# Side-chain requirements of a minibinder against a bacterial DUF4411 protein

A helical phenylalanine lies at the heart of the site considered here, on a bacterial DUF4411 domain-containing protein. An 83-residue minibinder approaches it with side chains from several β-strands. All structures and binding effects described below are computational predictions, and none is an experimental result.

Target sequence: MTYIFDSNTLIKIFNHYYQDQFPSFWEKFNEYVNNGKIISVRAVKTELEDGRDLLADFVVENNAIFHMPTDDETSFITEIFKVKHFQYLVNKKARLQGKEVADPYLIAKAKVSNICVVTEEKLKPNSAKIPNVCEKFDIRCMNLEEFMKTEGWSF

Starting binder sequence: QLFVRLINNDTEESLMFPANIVSEVTKGGLTTYKAYVDPSRYEKIGVDPKKKEDAFVMLKDKETGLPFYATGFEGDNVIFNQR

In silico complex, binder last:
């Protein structure tokens, strides 16, 4: 099964699993990245690449797993935004700054490719978060702990 | 190759058409586009052209697939920013 990771999930991984103290975790994580089981989207790379940390190095070194959107995916983004409430996925500050907002692309790739989203965002009633959009459009969505349980990761 | 997408916020009706870019200015790594959108485009999806906020407006680059979102209006021009 292939999983698509959002920015905050990658941030959590790189903050929680110190490189030298969790070698078996990094061996398994890198195996999944190298085998195409963990992917993301170009917009996630864009959000993370300007950092001055190991995560920024990671997204630059692993450019191939950060996919450009396809035409079908960009068409699905329109379907997301037909639901007026989900327009809040793209906040006003990001629009004014001309920044890519990853969430619509991440959700659209998951829908079109029928793959699972991994996010730390919580499903909240009447919210416009990744889990809310995934629930509306029947997209499988889980957090990092659920991903590790599903894939049998234990360190 | 840029396209505009309009979505009626109330009915979800939408329309996509080639962008008429009337201004493109880059300053400090930020590109600001102004795209002319004829009032009839809003009418076609049931939006009053005097209430453009009743539409959600995107600018889409066909080659990259990346949408950019309207930041404001100047008359019939829609403003977009790209970093």
């Amino acid at each position: 099964m292939t999983y698509i990771f959002d920015s905050n999930t990658l941030i959590k991984i790189f903050n929680h699993y110190y490189q030298d103290q969790f070698p078996s975790f990094w061996e398994k994580f890198n195996e999944y990245v190298n085998n195409g089981k963990i992917i993301s989207v170009r917009a996630v790379k864009t959000e993370l690449e300007d950092g001055r940390d190991l995560l920024a190095d990671f997204v630059v070194e692993n450019n191939a797993i950060f996919h450009m959107p396809t035409d079908d995916e960009t068409s699905f983004i329109t379907e997301i935004f037909k639901v007026k409430h989900f327009q809040y996925l793209v906040n006003k500050k990001a629009r004014l700054q001309g920044k890519e907002v990853a969430d619509p692309y991440l959700i659209a790739k998951a829908k079109v490719s029928n793959i699972c989203v991994v996010t730390e965002e919580k499903l909240k009633p009447n919210s416009a978060k990744i889990p809310n959009v995934c629930e509306k459009f029947d997209i499988r969505c889980m957090n990092l702990e659920e991903f590790m349980k599903t894939e049998g990761w234990s360190f | 190759q840029l396209f505009v997408r309009l979505i009626n916020n109330d009915t979800e009706e939408s329309l996509m058409f080639p962008a008429n870019i009337v201004s493109e200015v880059t300053k400090g790594g930020l590109t600001t586009y102004k795209a002319y959108v004829d009032p009839s485009r809003y009418e076609k999806i049931g939006v009053d052209p005097k209430k453009k906020e009743d539409a959600f407006v995107m600018l889409k680059d066909k080659e990259t697939g990346l949408p950019f979102y309207a930041t404001g209006f100047e008359g019939d021009n829609v403003i977009f920013n790209q970093r």

In the starting complex, this phenylalanine, target F81, is surrounded by binder I7, F56, M58 and Y69. Each design is made from, and compared with, the baseline, meaning the best sequence up to that point.

## 1. Y69->I and Q82->F

Binder Y69, on strand 6, rests against target F81, V90 and R95, while Q82 on strand 8 grazes target G98. Mutating both is predicted to diminish binding greatly. No reliable complex emerges. Loss of the well-packed aromatic ring is a plausible cause, although the two effects cannot be separated.

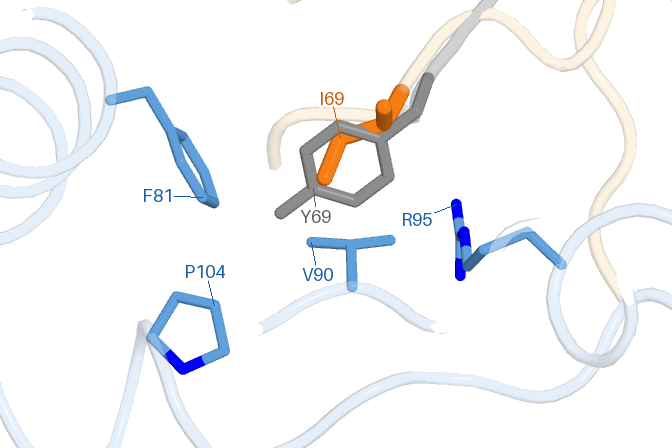
Y69->I, with the old side chain in gray, the new one in orange and target F81, V90, R95 and P104 in blue. Throughout, dashed lines are the polar contacts of just the one model drawn; the discussion ignores those that don't recur across predictions.

## 2. R5->Q and S14->L

On binder strand 1, R5 lies against target T78; on strand 2, S14 lightly touches target T78 and K82. The pair of mutations sharply diminishes predicted binding. The binder's placement becomes uncertain, leaving no contacts from which to assign blame.

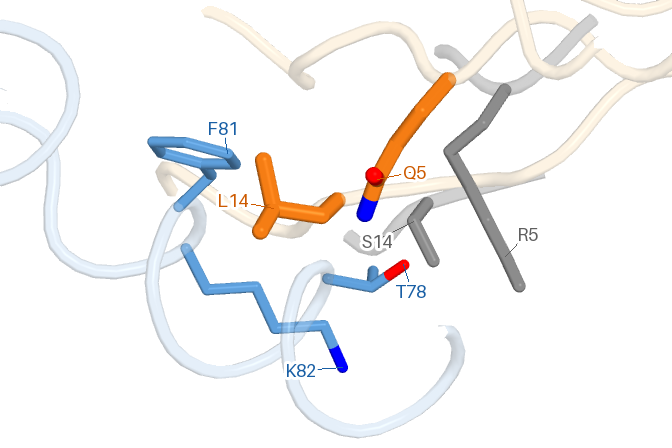
R5->Q and S14->L, laid onto the baseline pose, near target T78, F81 and K82.

## 3. P67->L

Leucine replaces binder P67, a strand 6 residue that contacts target Y105. On this baseline, the mutation is predicted to diminish binding severely. The variant has no dependable bound arrangement, so contacts cannot explain the loss.

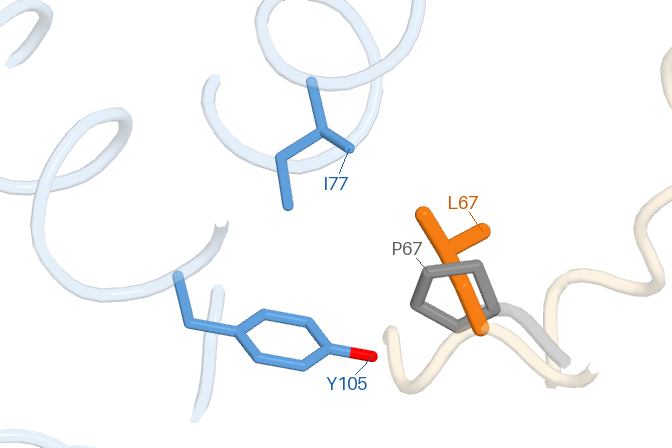
P67->L beside target I77 and Y105.

## 4. L66->F

Binder L66, also on strand 6, meets target P69, E100 and Y105. Phenylalanine here is predicted to diminish binding. Its contacts cannot be assigned with confidence, but a rigid ring may fit this partly polar surface less readily than leucine.

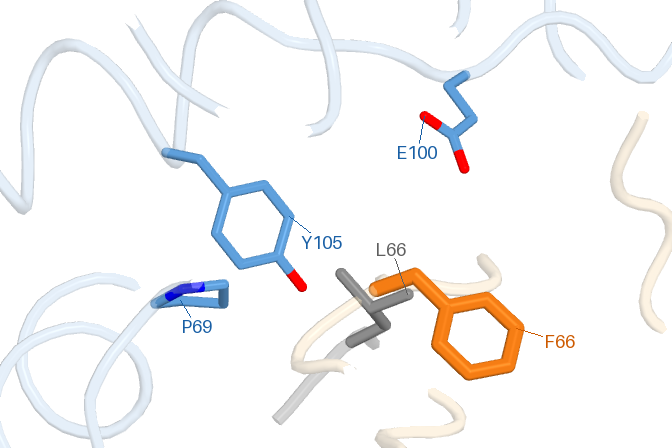
L66->F among target P69, E100 and Y105.

## 5. R5->T

Binder R5, which leans on target T78, becomes threonine. This is predicted to boost binding, and the design becomes the baseline. T5 only brushes target T78, so added contact is not the explanation. Threonine's preference for β-strands may help, as may removing a positive charge near a lysine-bearing target helix.

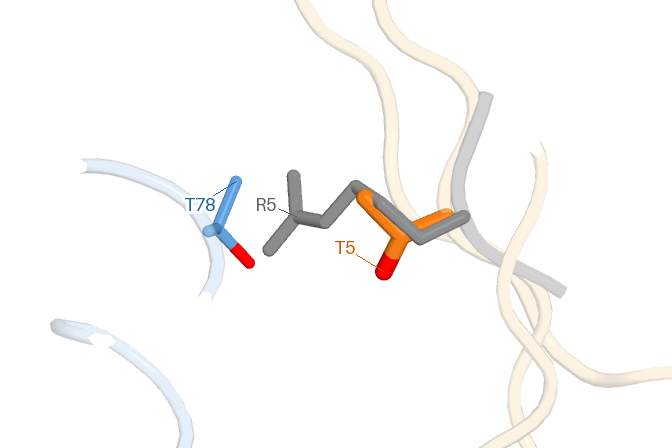
R5->T opposite target T78.

## 6. T5->H and G65->W

Binder T5 has marginal contact with target T78, as does G65 on strand 6 with target P69, T74 and Y105. Enlarging both is predicted to diminish binding greatly. H5 now presses on target T78 and W65 on target T74, but binder I7, M58 and K60 lose their packing against target T78, F81 and T74, respectively. The added bulk may prop the sheet away from the helix.

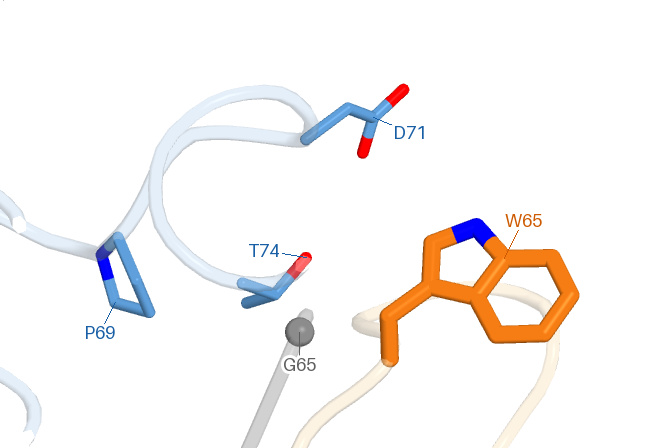
G65->W near target P69, D71 and T74.

## 7. E12->L

Binder E12, on strand 2, lies alongside target K82. With leucine in its place, predicted binding is much diminished. L12 still reaches that lysine, but binder N9 no longer packs against target K84. The glutamate's charge probably suits this lysine-rich patch in a way that a hydrocarbon cannot.

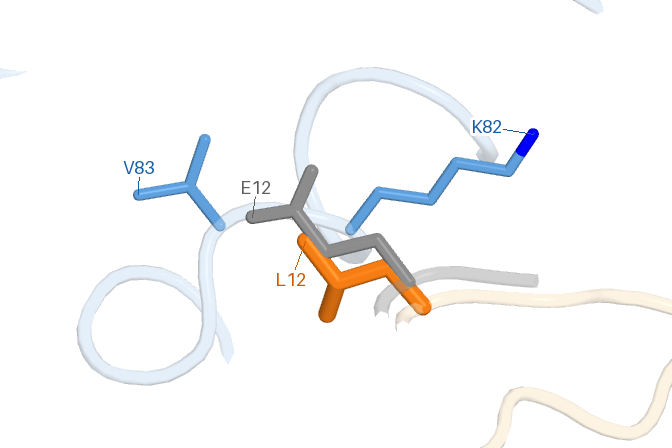
E12->L next to target K82 and V83.

## 8. T64->M

Methionine replaces binder T64, a loop residue that skims target M68 and P69. Predicted binding is essentially unchanged, and the baseline keeps threonine. M64 makes only glancing contact with target P69, suggesting that its extra length finds little to occupy.

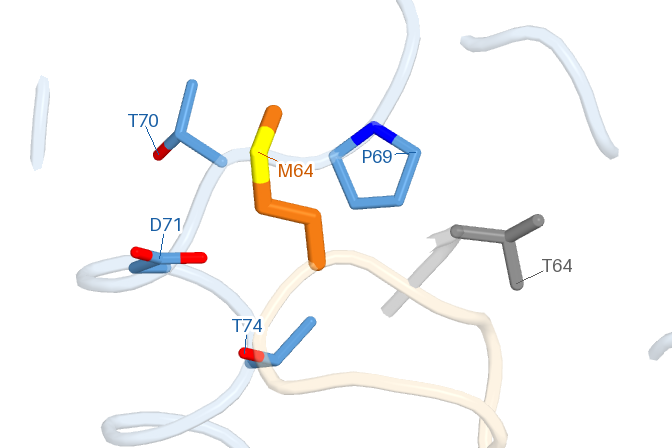
T64->M, with the old binder laid onto the new pose, near target P69, T70, D71 and T74.

## 9. N9->Y and E12->G

Binder loop residue N9 contacts target K84 and hydrogen-bonds to target Q87, while binder E12 meets target K82. Together, the mutations are predicted to diminish binding severely. No trustworthy pose results, perhaps because two neighboring attachments are disturbed at once.

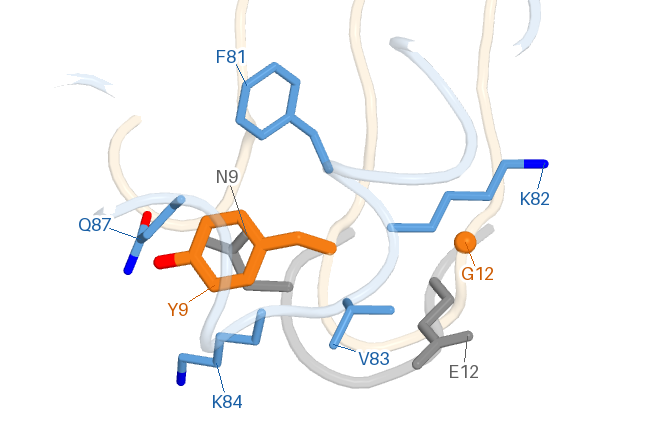
N9->Y and E12->G facing target F81, K82, V83, K84 and Q87.

## 10. N9->Y

Here tyrosine alone replaces binder N9, the partner of target K84 and Q87, with binder E12 retained. Binding is again predicted to diminish greatly, and the complex remains uncertain. Tyrosine is thus sufficient for a large loss, probably because it is too bulky to reproduce asparagine's short polar contact.

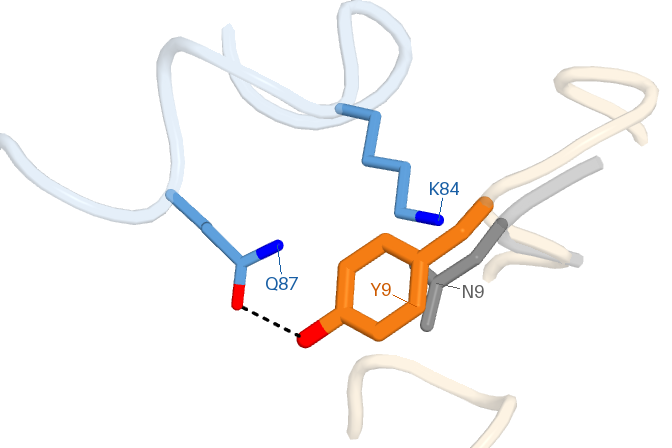
N9->Y beside target K84 and Q87.

## 11. E12->W

Tryptophan takes the place of binder E12 against target K82. The mutation strongly diminishes predicted binding, and the binder cannot be placed reliably. Taken with the leucine variant, this suggests that hydrophobic surface is a poor substitute for the acidic side chain.

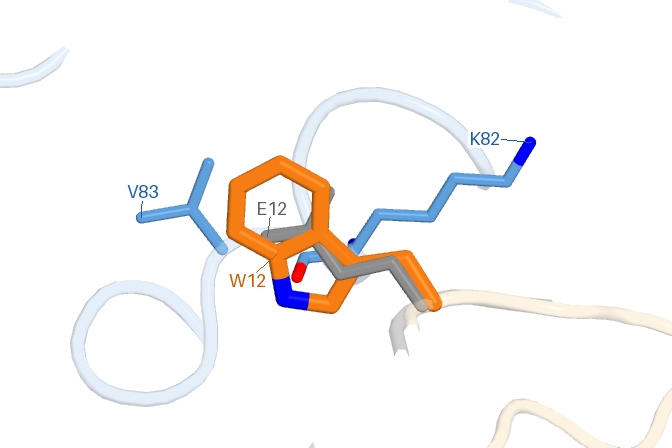
E12->W near target K82 and V83.

## 12. S14->N

Binder S14, just within reach of target T78 and K82, becomes asparagine. This is predicted to diminish binding. N14 makes the same faint contacts, which leaves the decline unexplained, although asparagine's low preference for β-strands could contribute.

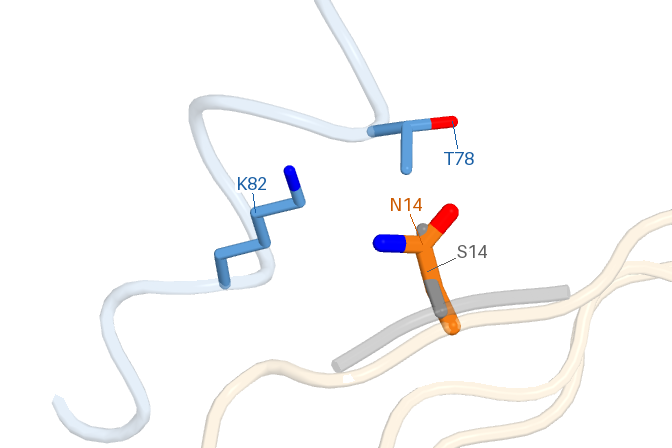
S14->N with target T78 and K82.

## 13. N9->S and L30->F

Binder N9 engages target K84 and Q87, whereas L30, on strand 4, scarcely meets target L96, Q97 and G98. The combination is predicted to diminish binding.

S9 nevertheless keeps asparagine's contacts and adds target K82, and F30 settles against target Q97. Binder D10 also gains a salt bridge with target K84, and binder E12 a backbone hydrogen bond with target K82. These additions do not account for the outcome, and they show that a richer set of contacts need not mean a better design.

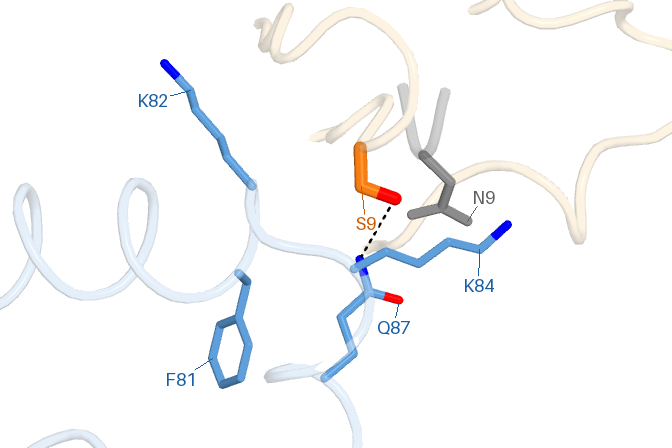
N9->S among target F81, K82, K84 and Q87.

## 14. P67->L

Leucine again replaces binder P67 against target Y105, now in the baseline carrying T5. The mutation is predicted to boost binding greatly and is carried forward.

L67 packs against target I77 and Y105 and makes a backbone hydrogen bond with the latter. Binder K60 gains a salt bridge with target D71 and a hydrogen bond to target T74, while binder L66 loosens from target Y105. Leucine offers greater hydrophobic reach and a backbone NH that proline lacks, either of which may help. Only binder position 5 distinguishes this sequence from design 3, so the benefit appears to depend on R5->T, for reasons the contacts do not reveal.

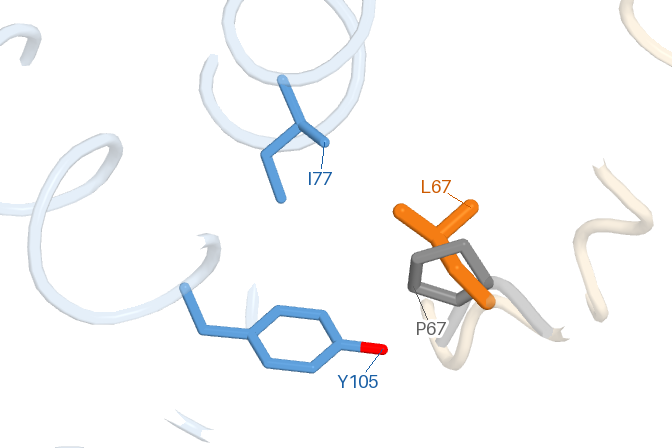
P67->L beside target I77 and Y105.

## 15. L66->R and F68->N

On binder strand 6, L66 now only grazes target E100 and Y105, and F68 has no persistent target contact. Mutating both is predicted to boost binding, giving a new baseline.

R66 lies against target E100 and hydrogen-bonds to the backbone of target G98, which N68 lightly touches. Binder T64 gains a backbone hydrogen bond with target R42. A flexible, positive side chain plausibly suits the exposed backbone and glutamate of this target loop, but neither mutation can be credited alone.

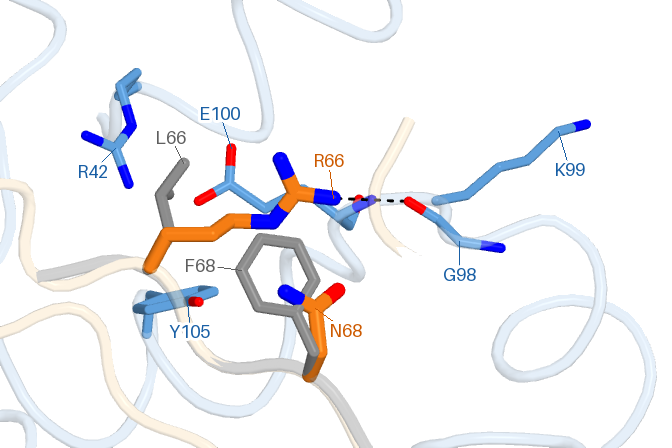
L66->R and F68->N near target R42, G98, K99, E100 and Y105.

## 16. N81->Y

Binder N81, on strand 8, hydrogen-bonds to the backbone of target L96. Tyrosine leaves predicted binding about level and is not retained. Y81 packs against the same leucine instead, apparently an even exchange for the hydrogen bond.

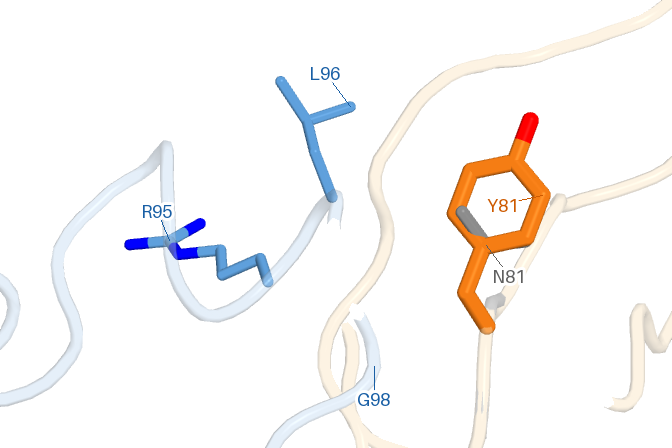
N81->Y near target R95, L96 and G98.

## The resulting binder and the target's preferences

Design 15 is the best overall. It carries R5->T, L66->R, P67->L and F68->N, which together are predicted to boost binding greatly over the start, with a confidently modelled interface.

Final binder sequence: QLFVTLINNDTEESLMFPANIVSEVTKGGLTTYKAYVDPSRYEKIGVDPKKKEDAFVMLKDKETGRLNYATGFEGDNVIFNQR

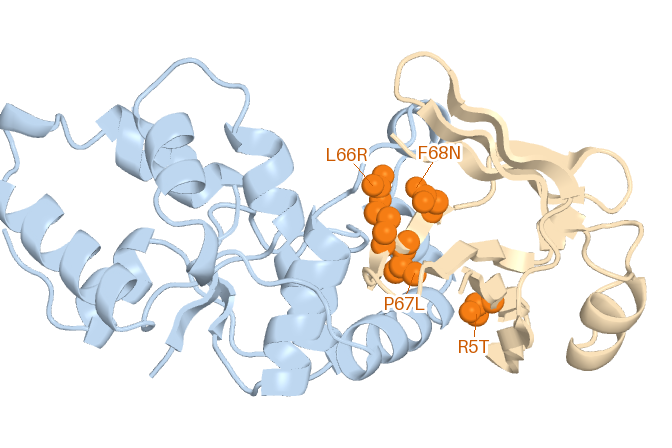
The final complex, with the target in pale blue, the binder in pale orange and side chains that differ from the start as orange spheres.

The predictions favor a hydrophobic and aromatic center, with binder I7, F56, M58 and Y69 around target F81, although none of these is mutated in isolation. Leucine at binder position 67 extends this packing to target I77 and Y105, and is favored when position 5 holds threonine rather than arginine.

Around that center, the predictions favor polar side chains matched to their surroundings. These are a compact amide at binder position 9 for target Q87, an acid at 12 beside target K82, and positive residues at 60 and 66 facing target D71 and E100. Binder T71, N81 and R83 hold the edge from target R95 to G98. Binder position 64 tolerates methionine and position 81 tyrosine, without predicted gain.

The predictions disfavor a bulky ring at binder position 9, hydrophobic replacements at 12, asparagine at 14 and joint enlargement of 5 and 65, as well as phenylalanine at 66 in the starting sequence. Each preference holds for the background in which it is examined, since one change elsewhere can reverse a mutation's predicted effect.